# Antibody substitutions against a putative acetyltransferase

Target, a putative acetyltransferase: MEVIHDKVNNRFVINIDGLDSFVEYSLNEKEMNLYHTYTPPQLRGKGLAEKVVLSAIEYAKENSLKVIPSCSYVAVFMQRHPEYSELLK

Starting Fv, numbered sequentially along each chain: VH: EVQLVESGGGLVQPGGSLRLSCSASGFNFSHYEMHWVRQVPGKGLVWISFTSPYGEEIAYADSVRGRFIISRDNAKNTLYLEMNNLRGEDTAVYYCARGPGSLDDWGQGTLVTVSS VL: DIQLTQSPDSLAVSLGERATINCKSSQSLLGNVVLAKFFNWYQQRPGQPPRLLIHWVSNRASGVPDRFSGSGFGTDFTLTITSLQAEDVAIYYCQQFLDLIFTFGQGTKLEIK

This is the structural model for those sequences.
């Protein structure tokens, strides 16, 4: 299951059987705001939300962007992964 | 403008049930995490429950786990709290609140009184 | 479970003076810098619902006057109100977010002396 960076819709997404698990963002020159994480009920319990959020965080790191954790899932992810704490604004 | 309006409060006997509603307008409801917070008159704020935008993450305070059920209907822009097996200690004003990470908009509250 | 303890429980301050409210978390944050940033302050004026005042330790919410400021590190957080106004009479609550759980302090009542 591969995470696709959908730059048209500003999200990192995994599609399984026509259903999308994703994290949405907004972006400026310096910051990636991760404001919405969604996993359809049919896909829950598979670690998909973690995979899409991790992909977004790694993209921010590679592109020297600060991360704004504007939804509770991303906020908890950052709390549990202090190795990414320097990406926080 | 963002508006959150609670309804469904009232007087109920111990052991009874009640369902609260919070009607949302002025923002894209389906994009926001939603919360219930209660306040006993003259006392402090106590967080009750949270639901993610599509209901895949739900959390409850220990004091209500197993008795209260949070849910949402994004087609109707409405948040719900089903309260079962009510006790005197559940008497409070119940607020709905919007917030990713912080509670940036609050309703006016609806009073629930649990009394014989 | 996190407990947030505010001090003082109440205070009276003269108009135009400085008010300081402290909040202490029972959980150590020294090994987790991220956790410190999920700390908020709310204002509740008499007869009104709460409103967000400060988020992310020190960021003023929209429409909040410059006289309100937040600071903190570790387990100790502070709300400061300079040049106190009559409209600042309210109860102030600190709040911390950890692992999907929201915890409020017990509240601090601010009055005009």
């Amino acid at each position: 299951m591969e995470v696709i960076h959908d730059k048209v819709n500003n999200r990192f997404v995994i599609n399984i059987d026509g259903l999308d698990s994703f994290v949405e963002y907004s972006l400026n020159e310096k910051e990636m705001n991760l404001y919405h994480t969604y996993t359809p009920p049919q896909l829950r319990g598979k670690g998909l939300a973690e995979k899409v959020v991790l992909s977004a965080i790694e993209y921010a790191k590679e592109n020297s962007l600060k991360v704004i954790p504007s939804c509770s899932y991303v906020a908890v992810f950052m709390q549990r992964h202090p190795e990414y704490s320097e990406l926080l604004k | 403008e963002v508006q959150l309006v609670e309804s469904g409060g009232g007087l109920v006997q111990p052991g009874g049930s009640l369902r609260l509603s919070c009607s949302a307008s002025g923002f894209n409801f389906s994009h926001y995490e939603m919360h219930w917070v209660r306040q006993v008159p003259g006392k402090g704020l106590v967080w009750i429950s949270f639901t993610s935008p599509y209901g895949e993450e739900i959390a409850y305070a220990d004091s209500v786990r197993g008795r209260f059920i949070i849910s949402r209907d994004n087609a109707k822009n409405t948040l719900y709290l089903e309260m079962n097996n009510l006790r005197g200690e559940d008497t409070a004003v119940y607020y709905c609140a919007r917030g990713p990470g912080s509670l940036d908009d609050w309703g006016q509250g609806t009073l629930v009184t649990v009394s014989s | 479970d996190i407990q947030l303890t505010q001090s003082p429980d109440s205070l009276a301050v003269s108009l135009g003076e400085r008010a300081t409210i402290n909040c202490k978390s029972s959980q150590s944050l020294l090994g987790n810098v991220v956790l410190a940033k999920f700390f908020n302050w709310y204002q509740q004026r008499p007869g009104q619902p709460p409103r967000l005042l400060i988020h992310w330790v020190s960021n003023r919410a929209s429409g909040v006057p410059d006289r309100f400021s937040g600071s903190g590190f570790g387990t100790d957080f502070t709300l400061t109100i300079t040049s106190l106004q009559a409209e600042d009479v309210a109860i102030y609550y600190c709040q911390q977010f950890l692992d999907l759980i929201f915890t409020f302090g017990q509240g601090t009542k601010l009055e005009i002396k």

All structures and binding effects described here are computed predictions, not measurements.

## 1. VH E56D, VL N59D and L98Y

Together, these substitutions are predicted to be neutral. VH D56, in CDR-H2, still packs against target Y38 and adds a salt bridge and hydrogen bond to R44, without evident benefit. VL position 59 stays off the target, and position 98 only grazes target Q79. The starting design remains the baseline.

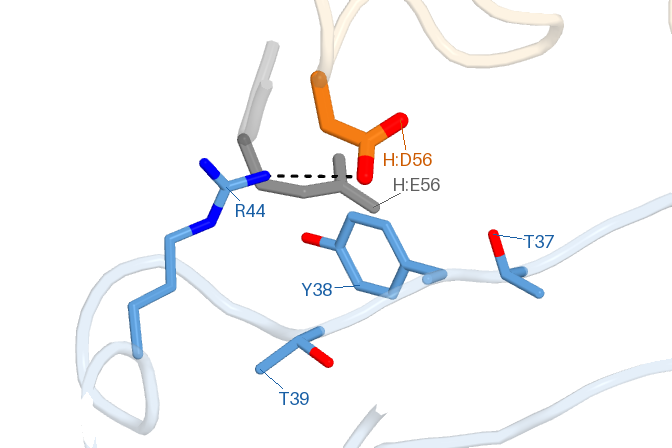
VH E56D near target Y38 and R44, with the old side chain gray, the new one orange and the target blue. These views use one predicted model apiece and draw its polar contacts as dashes; the discussion ignores those that don't recur across predictions.

## 2. VH E56D and E57L, VL L98Y

Predicted affinity increases, and this variant becomes the baseline. VH L57 packs against target Y73, which glutamate hardly reached, while VH D56 hydrogen-bonds to the target T39 backbone. The other two substitutions also appeared in the neutral first variant, so leucine against an aromatic ring is the likeliest explanation.

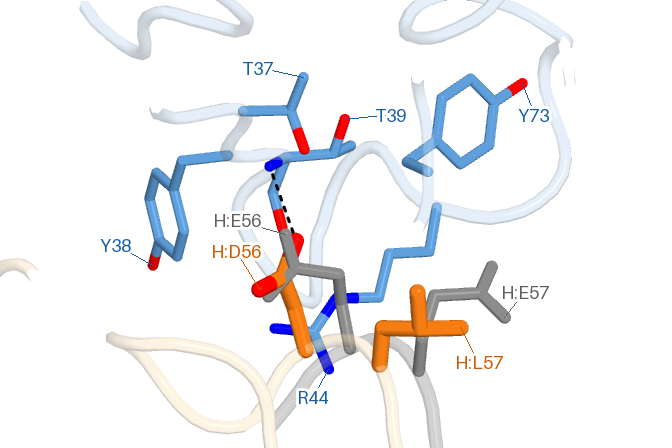
VH E56D and E57L with target Y38, T39 and Y73.

## 3. VH Y32H, VL V57L and N59D

This variant scores above the baseline, and all three substitutions carry forward. None of these positions steadily contacts the target before or after, and VL L35 loses its packing on target Q79. The contacts do not explain the gain.

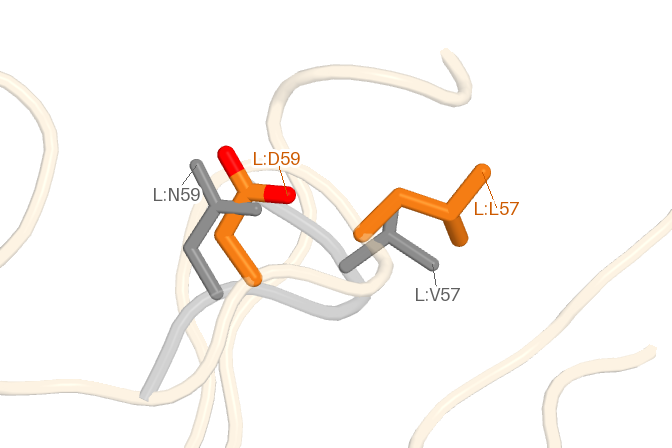
VL V57L and N59D, with no target residue close enough to draw.

## 4. VH D56E, VL K37L and F97N

The combination is predicted to be strongly deleterious and is dropped. No reliable pose emerges, so only the old contacts offer clues. VL F97, in CDR-L3, lay against target S72, A75 and V76, a helical surface that small, polar asparagine would probably cover poorly. VH E56 merely restores the starting residue, and VL K37 was peripheral.

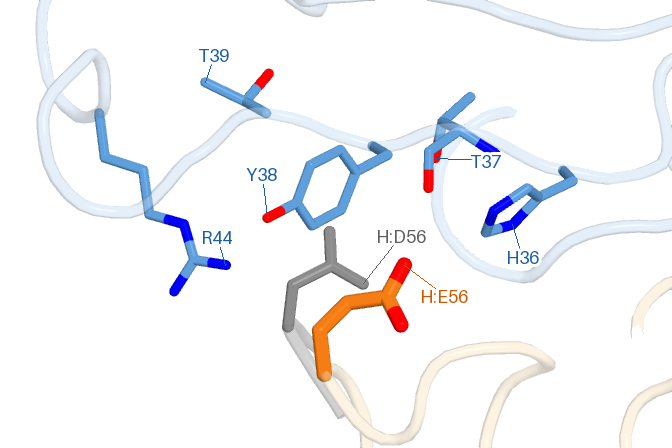
VH D56E with target Y38, T39 and R44.

## 5. VL F38Y, F97Y and D99E

The modelled interaction gets much weaker, so the baseline stands. VL Y38 and E99 keep their predecessors' contacts. VL Y97 gains hydrogen bonds to target S72 but loses V76. Burying new hydroxyls may be costly, though the largely preserved contacts do not account for so large a drop.

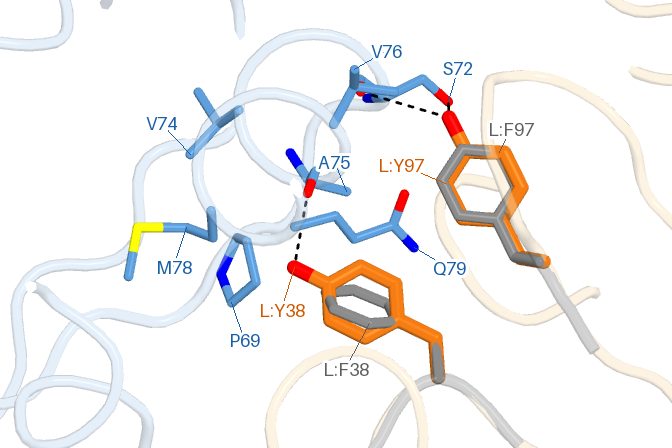
VL F38Y and F97Y with target P69, S72, A75, V76 and Q79.

## 6. VH F50Y and D56W, VL K37Q

These substitutions are expected to hurt substantially and are not kept. VH Y50 adds a hydrogen bond to target S72, VH W56 spreads across target T37, Y38, T39, R44 and Y73, and VL position 37 stays marginal. More contact need not mean a better fit: the bulky indole or the added hydroxyl may be hard to accommodate.

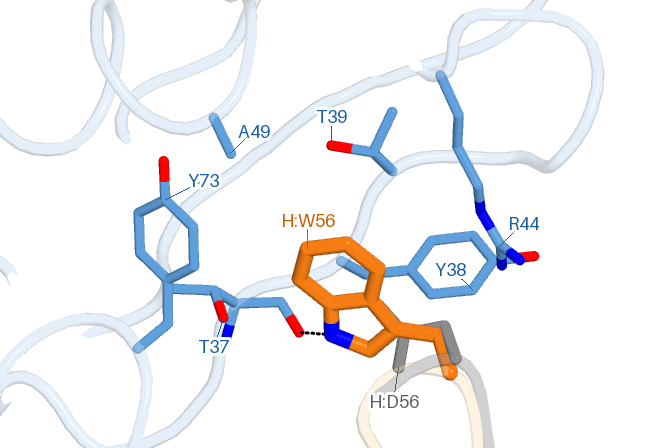
VH D56W among target T37, Y38, T39, R44 and Y73.

## 7. VH D56Y and P100Q, VL F38E

Predicted affinity decreases sharply, leaving the baseline unchanged. VH Y56 and Q100 both touch more of the target, but VL E38 gives up phenylalanine's packing on target P69, A75 and Q79. VL W56 also loses target P69 and L88. A charge probably suits this largely nonpolar patch poorly, although either VH substitution could contribute.

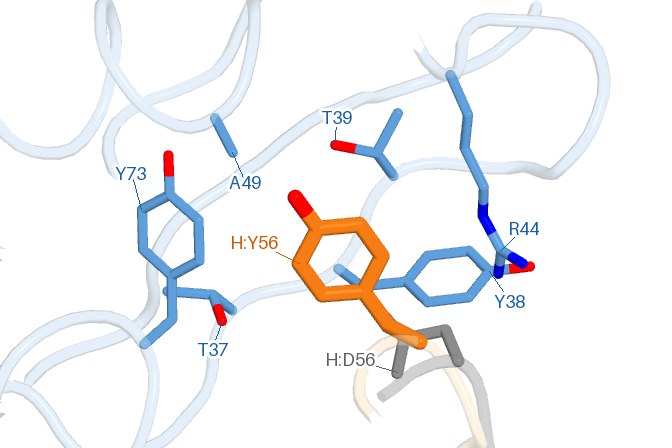
VH D56Y with target Y38, T39, R44, A49 and Y73.

## 8. VL Y98N, D99Y and L100T

This variant scores far below the baseline and is discarded. Its pose is too uncertain to read new contacts from. Tyrosine cannot reproduce the salt bridge from VL D99 to target R80, and threonine offers target V76 less nonpolar surface than leucine did. Either loss could matter.

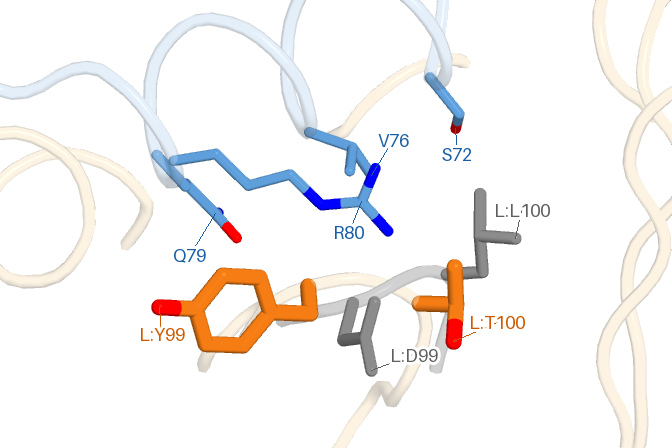
VL D99Y and L100T with target V76, Q79 and R80.

## 9. VL L35V and F97L

With this pair the modelled interaction gets weaker, and neither substitution is retained. VL V35 gains packing on target Q79. VL L97 keeps the backbone hydrogen bond to Q79 but loses target S72, A75 and V76, suggesting that hydrophobicity is insufficient here without the ring's reach.

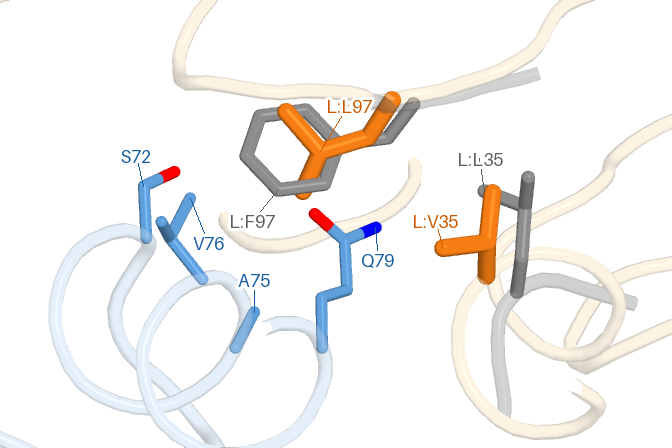
VL L35V and F97L with target S72, A75, V76 and Q79.

## 10. VH G101T, VL F102L

The pair is predicted to be beneficial and joins the baseline. VH T101 only brushes target A75, and VL position 102 still has no steady contact. Elsewhere, VH H31 gains packing on target Y35, and VH E33 on C71 and S72. The effect may be indirect, perhaps through the shape of the CDR3 loops.

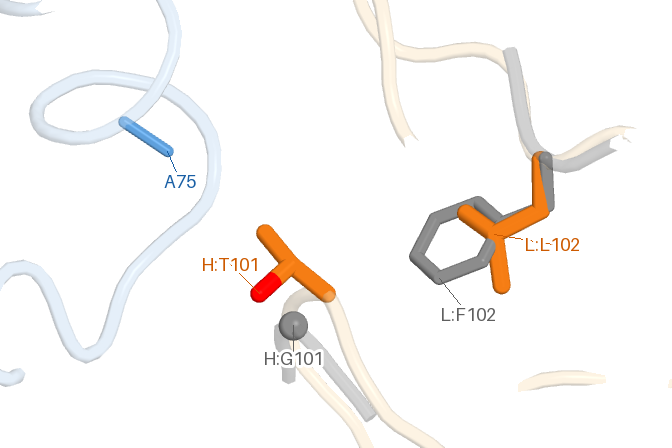
VH G101T and VL F102L, with target A75.

## 11. VH L57V and P100T, VL F97Y

Predicted affinity decreases, so the baseline holds. VH T100 keeps proline's packing on target S70 and C71 and adds a hydrogen bond to the S70 backbone. However, the shorter VH V57 loses target Y73, and VL Y97 loses packing on S72 and V76. These losses plausibly outweigh the new bond.

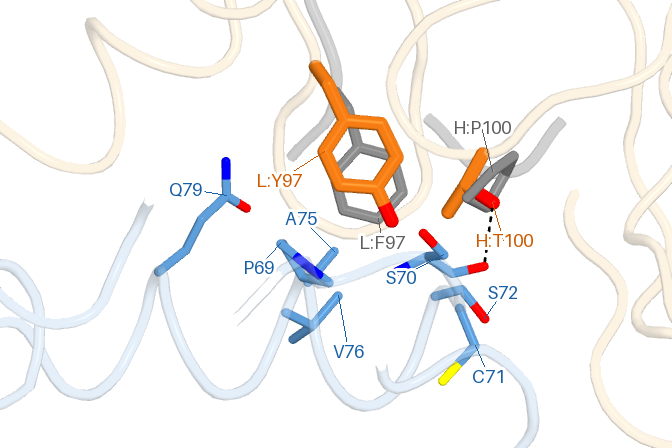
VH P100T and VL F97Y with target S70, C71, S72, A75 and V76.

## 12. VH F50Y and D56S, VL F38L

This set is expected to hurt considerably and is set aside. VH Y50 still packs on target S72, but VH S56 loses target Y38. VL L38 keeps only target Q79, releasing P69 and A75. Every variant replacing VL F38 has fared badly, though always alongside other substitutions.

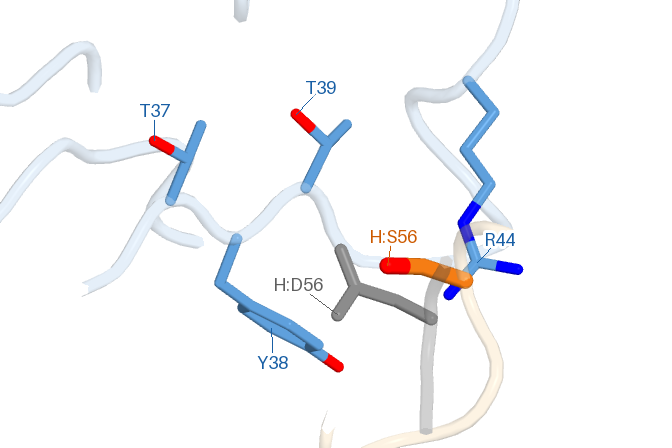
VH D56S with target Y38, T39 and R44.

## 13. VH D56S, VL Y98I

The variant scores about level with the baseline, which stays in place. Here VH S56 packs on target Y38 and hydrogen-bonds to the T37 backbone, while VL position 98 remains marginal. Serine thus seems tolerable, pointing to VH F50Y or VL F38L as the trouble in variant 12.

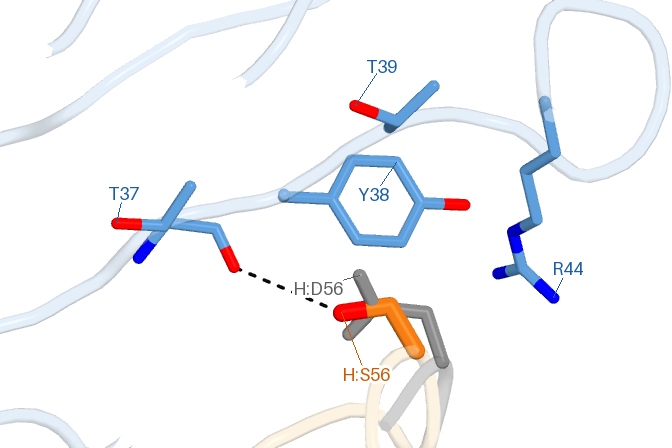
VH D56S with target T37 and Y38.

## 14. VH Y54N and L57V

These substitutions are predicted to be deleterious and are not adopted. VH N54 keeps target Y38 but loses H36, and VH V57 again misses target Y73. A new salt bridge from VH D56 to target R44 apparently cannot offset the reduced packing on aromatic rings.

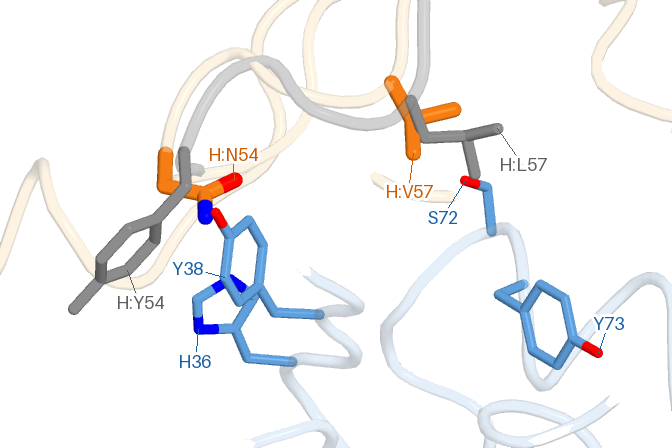
VH Y54N and L57V with target H36, Y38 and Y73.

## 15. VL L29R and L100F

The modelled interaction gets stronger, and both substitutions are kept. VL F100 retains leucine's contacts with target S72 and V76 and also reaches Y73. VL position 29 has no steady contact either way, so the larger ring is the likelier contributor, though it is not tested alone.

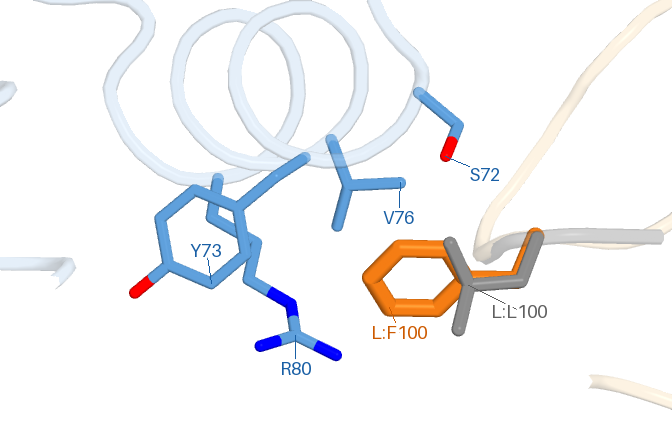
VL L100F with target S72, Y73 and V76.

## The resulting design

Variant 15 is the best overall, scoring far above the start with a confidently modelled interface. It carries VH Y32H, E56D, E57L and G101T, plus VL L29R, V57L, N59D, L98Y, L100F and F102L.

Final sequence: VH: EVQLVESGGGLVQPGGSLRLSCSASGFNFSHHEMHWVRQVPGKGLVWISFTSPYGDLIAYADSVRGRFIISRDNAKNTLYLEMNNLRGEDTAVYYCARGPTSLDDWGQGTLVTVSS VL: DIQLTQSPDSLAVSLGERATINCKSSQSRLGNVVLAKFFNWYQQRPGQPPRLLIHWLSDRASGVPDRFSGSGFGTDFTLTITSLQAEDVAIYYCQQFYDFILTFGQGTKLEIK

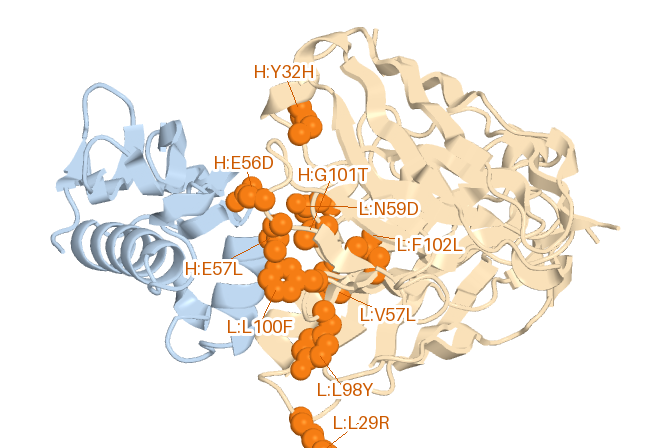
The final complex, with the target pale blue, the binder pale orange and substituted side chains as orange spheres.

## What this target wants

The predictions favor nonpolar coverage of the target helix from S72 to Q79 and the adjacent P69: phenylalanine at VL 38, 97 and 100 and VH 50, with leucine at VH 57 reaching Y73. VH Y54 covers target H36 and Y38, VH P100 meets S70 and C71, and VL V34 and W56 extend the interface toward L88. Polar anchors come from VH E33 to target S72, VL D99 to R80, and the backbones of VL 97 and 99 to Q79.

Small aspartate or serine appears acceptable at VH 56. The predictions disfavor large aromatics there, shorter side chains at VH 54 and 57, and swapping the phenylalanines at VL 38, VL 97 or VH 50, even for tyrosine. Because substitutions always came in groups, these preferences are inferences, but added hydrogen bonds repeatedly failed to rescue variants that lost packing.